# Mutations in a nanobody modelled against a DUF6966 domain

The target is a DUF6966 domain-containing protein from Alteromonadales.

Target sequence: MFDDMLSEMIELLKKSGNEHWTNWFQIAYDFNQSGKASESYRKVLGAYGGMGSFNDVFWNLPETEFARLEYLKGEIWNYAKANV

Starting nanobody, numbered sequentially along the chain: QVQLVESGGGLVQAGGSLRLSCAASGNTSNVFLVGWYRQTPGSQRELVATIRVKGGFGAGNTNYVDSVKGRFTISGDNAKNTVYLQMSSLKPEDTAVYYCNLFNLNPRDGTIDSYWGQGTQVTVSS

Modelled complex:
């Protein structure tokens, strides 16, 4: 569930050409896959907030993929917040 | 199963203001993102602004294309199922057909459905 959402979002981030956030969420994914769930949730949540954060990015993606990324962005935050 | 109706377009002098409205009807319970796009003849639609209407930390979060930042404001009224685009300091290059769009999560299969309004013309004269 969480790891599937992270994986899908990482692929969309790669397609958008955003290396910074791709690498950020790859680290969160790797924590999750290593059984370090709390570290994964904290890494995810660290992306949201402040000027220039993940929440402030205008994605270079076609409409459907833009919408999918925005959906996953919300759901990943919700999951990490509820389980941290 | 969602219908969108835009209103508020028209002719305005440069430097003027308009407020566009997008009223949604039908089943909106799974809508998570609403946006305004604009299109000039011979070009593809350009995303102008978005507002997140569902989700966690980013709920109510807005984003804008650089050319309208500081001039346009997107907002929502959940009680009326309506999203607004307040346009200020309008320029001739803002002349376009403005479309309201929303994205809905399809609960049957988890795919994303998109819905579009008919468009409303905004014309900014010098």
């Amino acid at each position: 569930m969480f790891d599937d959402m992270l994986s899908e979002m990482i692929e969309l981030l790669k397609k958008s050409g955003n290396e910074h956030w791709t690498n950020w969420f790859q680290i969160a994914y790797d924590f999750n896959q290593s059984g370090k769930a709390s570290e994964s949730y904290r890494k995810v949540l660290g992306a949201y907030g402040g000027m220039g954060s993940f929440n402030d990015v205008f994605w270079n993606l076609p409409e459907t993929e833009f919408a999918r990324l925005e959906y996953l962005k919300g759901e990943i935050w919700n999951y990490a917040k509820a389980n941290v | 199963q969602v219908q969108l109706v835009e209103s508020g377009g028209g002719l305005v002098q440069a430097g003027g203001s308009l407020r566009l409205s997008c009223a949604a009807s039908g089943n909106t319970s799974n809508v998570f993102l609403v946006g305004w796009y604009r299109q000039t003849p011979g070009s593809q639609r350009e995303l102008v602004a978005t507002i997140r209407v569902k989700g966690g930390f980013g709920a109510g979060n807005t984003n804008y294309v650089d050319s309208v930042k500081g001039r346009f404001t997107i907002s929502g009224d959940n009680a009326k199922n309506t999203v607004y685009l307040q346009m200020s300091s309008l320029k001739p290059e803002d002349t376009a057909v403005y479309y309201c769009n929303l994205f809905n999560l399809n609960p049957r299969d988890g795919t994303i459905d998109s819905y579009w309004g008919q468009g409303t013309q905004v014309t900014v004269s010098s």

All structures and outcomes here are computed predictions, not laboratory measurements.

## A59->Q + L105->I

A59->Q + L105->I is predicted to make the nanobody bind better. In CDR3, isoleucine packs against target Y71 as leucine did, while CDR2 position 59 has no stable contact before or after. Binder F57 newly reaches target N55. These small differences do not reveal which mutation helps. The variant becomes the template, the design on which later mutations are made.

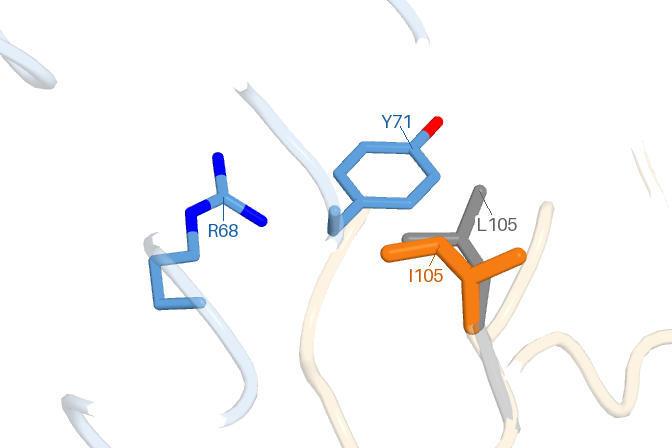
L105->I beside target R68 and Y71, with the old side chain gray, the new one orange and target residues blue. Each close-up shows one of several predicted models, with close polar atoms joined by dashes; the description keeps to bonds found in a majority of the models.

## F103->H + I112->F

The predicted verdict on F103->H + I112->F is destabilizing for binding. Both CDR3 residues keep their contacts and add others: H103 hydrogen-bonds to target E63, and F112 reaches target Y71. However, binder R45 loses its salt bridge to E63, and binder R52 and G110 lose hydrogen bonds to target E70 and R68. These losses may outweigh the gains, which include new bonds to target N55 and V57. The template is retained.

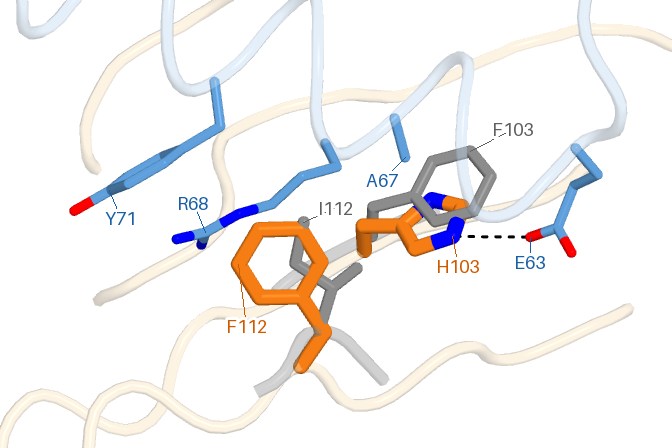
F103->H + I112->F with target E63, A67, R68 and Y71.

## F32->Y

Predicted affinity with F32->Y declines from that of the template. In CDR1, phenylalanine packs against target A67 and Y71. Tyrosine keeps the Y71 contact and hydrogen-bonds to the A67 backbone, while binder R45 loses its salt bridge to target E63. The extra hydrogen bond brings no net benefit here, and the mutation is set aside.

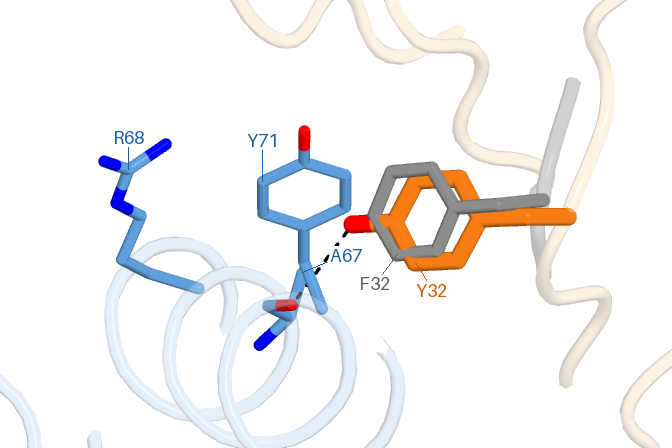
F32->Y with target A67, R68 and Y71.

## F32->W

Once F32->W is introduced, the modelled interaction weakens. No reliable bound arrangement emerges, so the new contacts are unknown. The larger indole may fit poorly where phenylalanine lies against target A67 and Y71. The template keeps F32.

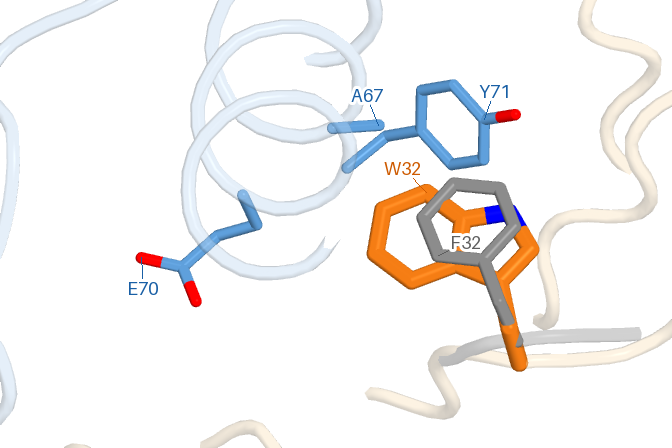
F32->W with target A67, E70 and Y71.

## F32->Y + V53->M + I112->A

With F32->Y + V53->M + I112->A in place, the binder is predicted to underperform the template by a wide margin, and it cannot be placed with confidence. V53, in CDR2, had no consistent target contact. Alanine at 112 removes most of a side chain that covered target A67 and R68, plausibly adding to the cost already seen for Y32. None of the three is kept.

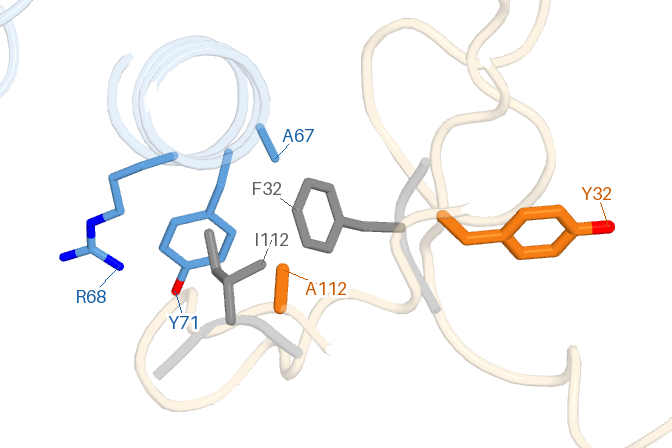
F32->Y and I112->A with target A67, R68 and Y71.

## G56->W + F57->I

Variant G56->W + F57->I shows essentially no change in predicted affinity. In CDR2, W56 only grazes the target, as glycine did. I57 retains packing against target Y48 and W77 and adds K73 and G74, but gives up the N55 contact and a backbone hydrogen bond to N78. This patch seems to accept an aliphatic side chain in place of a ring. The binder's R45 salt bridge also disappears, so its loss need not be costly. The template stands.

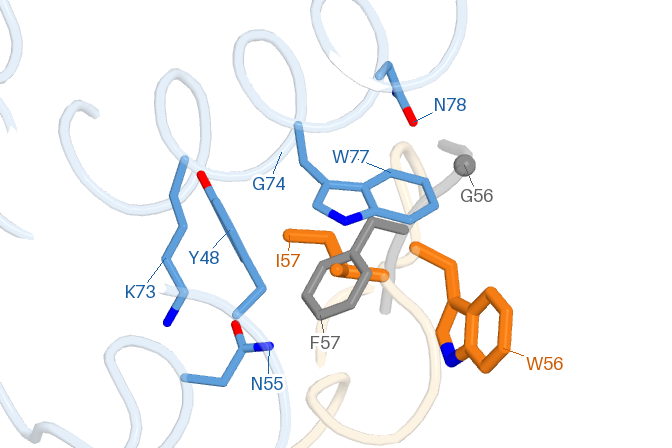
G56->W + F57->I with target Y48, N55, K73, G74, W77 and N78.

## L33->T + I105->P

L33->T + I105->P is expected to make the nanobody bind far worse, and its position on the target becomes uncertain. In the template, L33 of CDR1 lies against target E70, and I105 against target Y71. Threonine offers less nonpolar surface, and proline may distort the CDR3 backbone. Either could be responsible, and both are discarded.

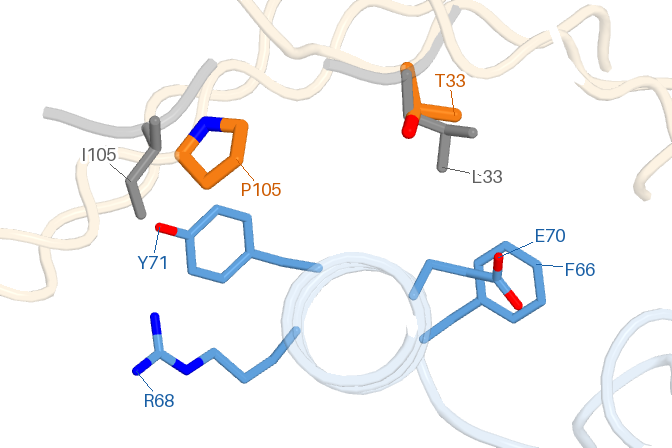
L33->T + I105->P laid onto the template's pose, with target F66, R68, E70 and Y71.

## L33->G + I112->R

In the prediction, L33->G + I112->R is strongly destabilizing for binding, leaving no dependable model of the complex. Glycine removes the side chain that met target E70. Arginine puts a positive charge where isoleucine packed against target A67 and the likewise positive R68. Lost packing and repulsion are both plausible causes. The template is unchanged.

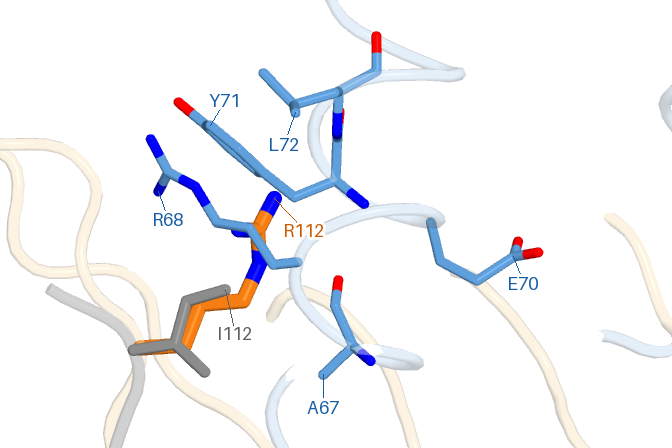
I112->R laid onto the template's pose, with target A67, R68, E70, Y71 and L72.

## F32->G + G56->L + F57->W

Computed affinity for F32->G + G56->L + F57->W falls far below the template's, with no trustworthy binding geometry. Glycine strips away the ring that covered target A67 and Y71, while CDR2 gains bulk near target W77 and N78. Position 56 has already accommodated tryptophan, so suspicion falls more on the other two mutations. The variant is dropped.

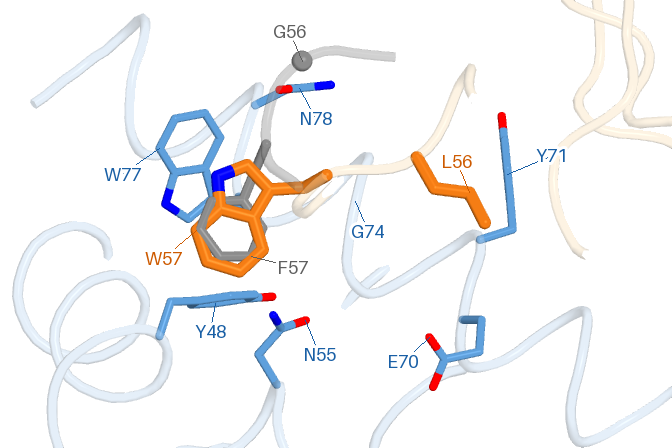
G56->L and F57->W with target Y48, N55, W77 and N78.

## G56->D + F57->Y

Once G56->D + F57->Y is introduced, the predicted interaction persists almost unaltered. D56 just brushes target W77, which may explain why its charge is tolerated. Y57 still packs against target Y48 and W77 and adds G74, but loses the N55 and N78 contacts. This looks like an even exchange, and the template remains.

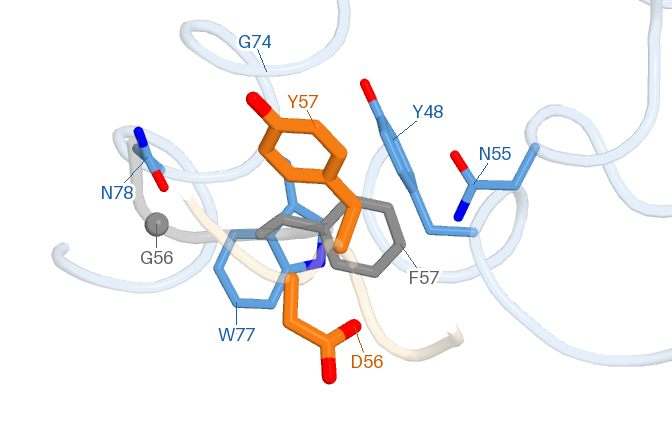
G56->D + F57->Y with target Y48, N55, G74, W77 and N78.

## F103->W

With F103->W in place, the binder is predicted to outbind the template. Phenylalanine at this CDR3 position touches only target A67, whereas tryptophan spans E63, T64 and A67. Binder I112 also gains contact with T64. The small alanine and threonine side chains probably leave room for a broad ring to lie along the target helix. This variant becomes the template.

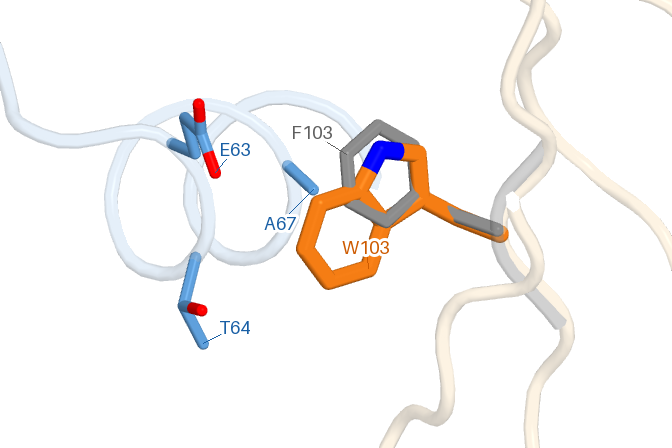
F103->W with target E63, T64 and A67.

## G110->S

Variant G110->S yields no appreciable change in computed affinity. This CDR3 residue hydrogen-bonds to target R68 through its backbone, which serine can do as well as glycine. The added side chain finds no partner of its own, and the template keeps G110.

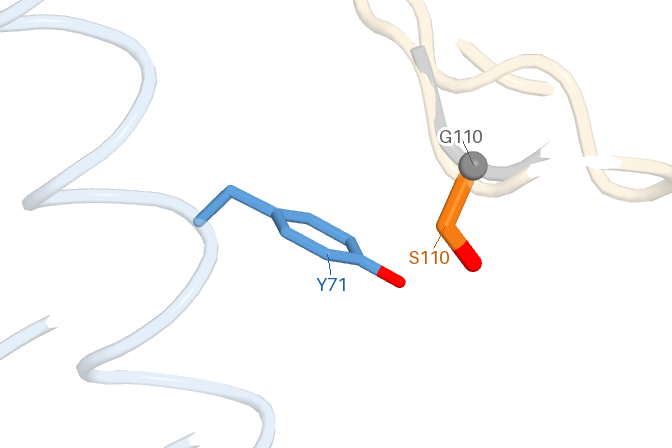
G110->S near target Y71.

## L33->E + F57->L + I105->A

L33->E + F57->L + I105->A makes the nanobody a much poorer binder in the prediction, with no well-defined placement. L33 packed against target A67 and E70, so glutamate there would bring two negative charges together. Alanine at 105 probably gives up packing against target Y71. Leucine at 57 is less suspect, given the earlier tolerance of isoleucine, but no mutation is isolated. All three are rejected.

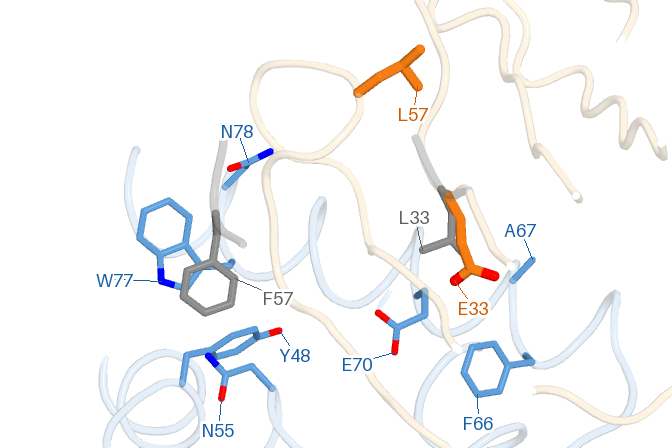
L33->E and F57->L laid onto the template's pose, with target Y48, N55, A67, E70 and W77.

## F32->Y + F57->M + G58->P

The computed verdict on F32->Y + F57->M + G58->P is stabilizing for binding. Flexible M57 preserves the contacts with target Y48, N55 and W77 and adds K73. Where glycine made no lasting contact, P58 packs against W77 and may stiffen CDR2. The backbone of binder Q59 now hydrogen-bonds to target N55.

Y32 again bonds to the backbone of target A67 and packs against Y71. Because it was unfavorable alone on an earlier template, the gain may come from CDR2, although no variant separates the effects. All three mutations enter the template.

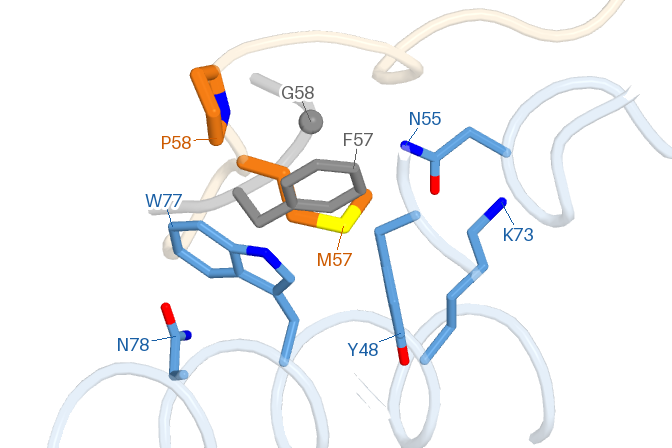
F57->M and G58->P with target Y48, N55, K73, W77 and N78.

## Y32->A + G55->M + G110->E

Predicted affinity with Y32->A + G55->M + G110->E drops sharply from the template's, and the bound arrangement is unresolved. Alanine can supply neither the ring against target Y71 nor the hydroxyl for the A67 backbone. In the binder, G55 only skimmed target N78, and G110 bonded to target R68. Larger residues could strain those loops, and any attraction between E110 and R68 fails to rescue the variant. The template is kept.

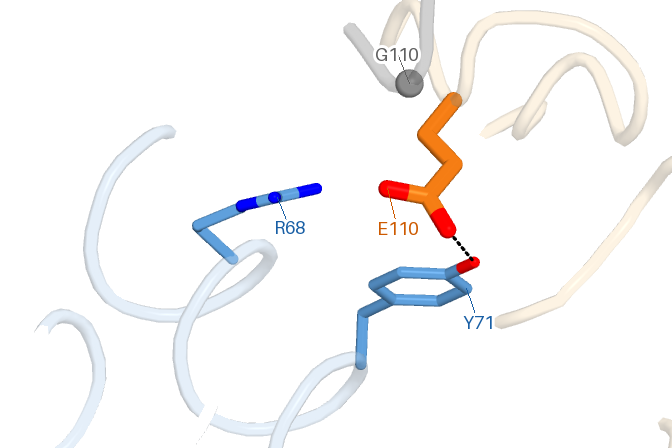
G110->E with target R68 and Y71.

## M57->R + W103->L

Once M57->R + W103->L is introduced, the modelled interaction weakens greatly, and no convincing complex is obtained. Arginine brings positive charge to a position that packed against target Y48, N55, W77 and the positively charged K73. Leucine is unlikely to cover target E63, T64 and A67 as tryptophan did. Either change may account for the loss, and neither is adopted.

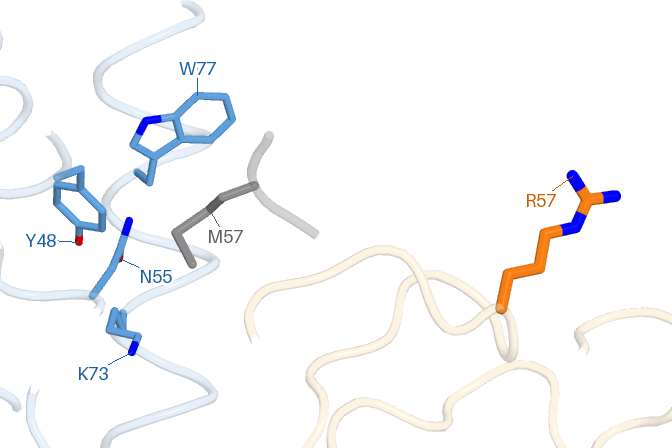
M57->R laid onto the template's pose, with target Y48, N55, K73 and W77.

## Final design and the target's preferences

The best design carries F32->Y + F57->M + G58->P + A59->Q + F103->W + L105->I. It is predicted to bind far better than the starting nanobody, with moderate confidence in the interface.

Final sequence: QVQLVESGGGLVQAGGSLRLSCAASGNTSNVYLVGWYRQTPGSQRELVATIRVKGGMPQGNTNYVDSVKGRFTISGDNAKNTVYLQMSSLKPEDTAVYYCNLWNINPRDGTIDSYWGQGTQVTVSS

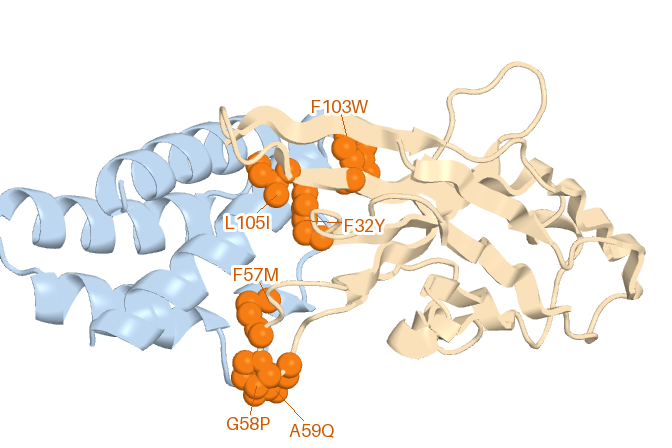
The final complex, with the target pale blue, the binder pale orange and side chains that differ from the start as orange spheres.

The predictions favor broad nonpolar coverage of the helical target surface from E63 to Y71. Tryptophan at binder position 103 is the one individually demonstrated gain. Around it, the favored designs have phenylalanine or tyrosine at 32 and branched hydrophobic residues at 33, 105 and 112. Binder R45 and R52 pair with target E63 and E70, and framework L47 and V65 cover target F58, although none of these was mutated.

At the second patch, around target Y48 and W77, the predictions favor an uncharged, largely hydrophobic residue at binder 57, with methionine beside P58 in the best design. Position 56 appears permissive, and position 110 accepts serine while keeping its backbone bond.

The changes to avoid are tryptophan at 32, shrinking the packing residues, and placing like charges beside target R68, E70 or K73. The last two are inferred only from variants with several mutations.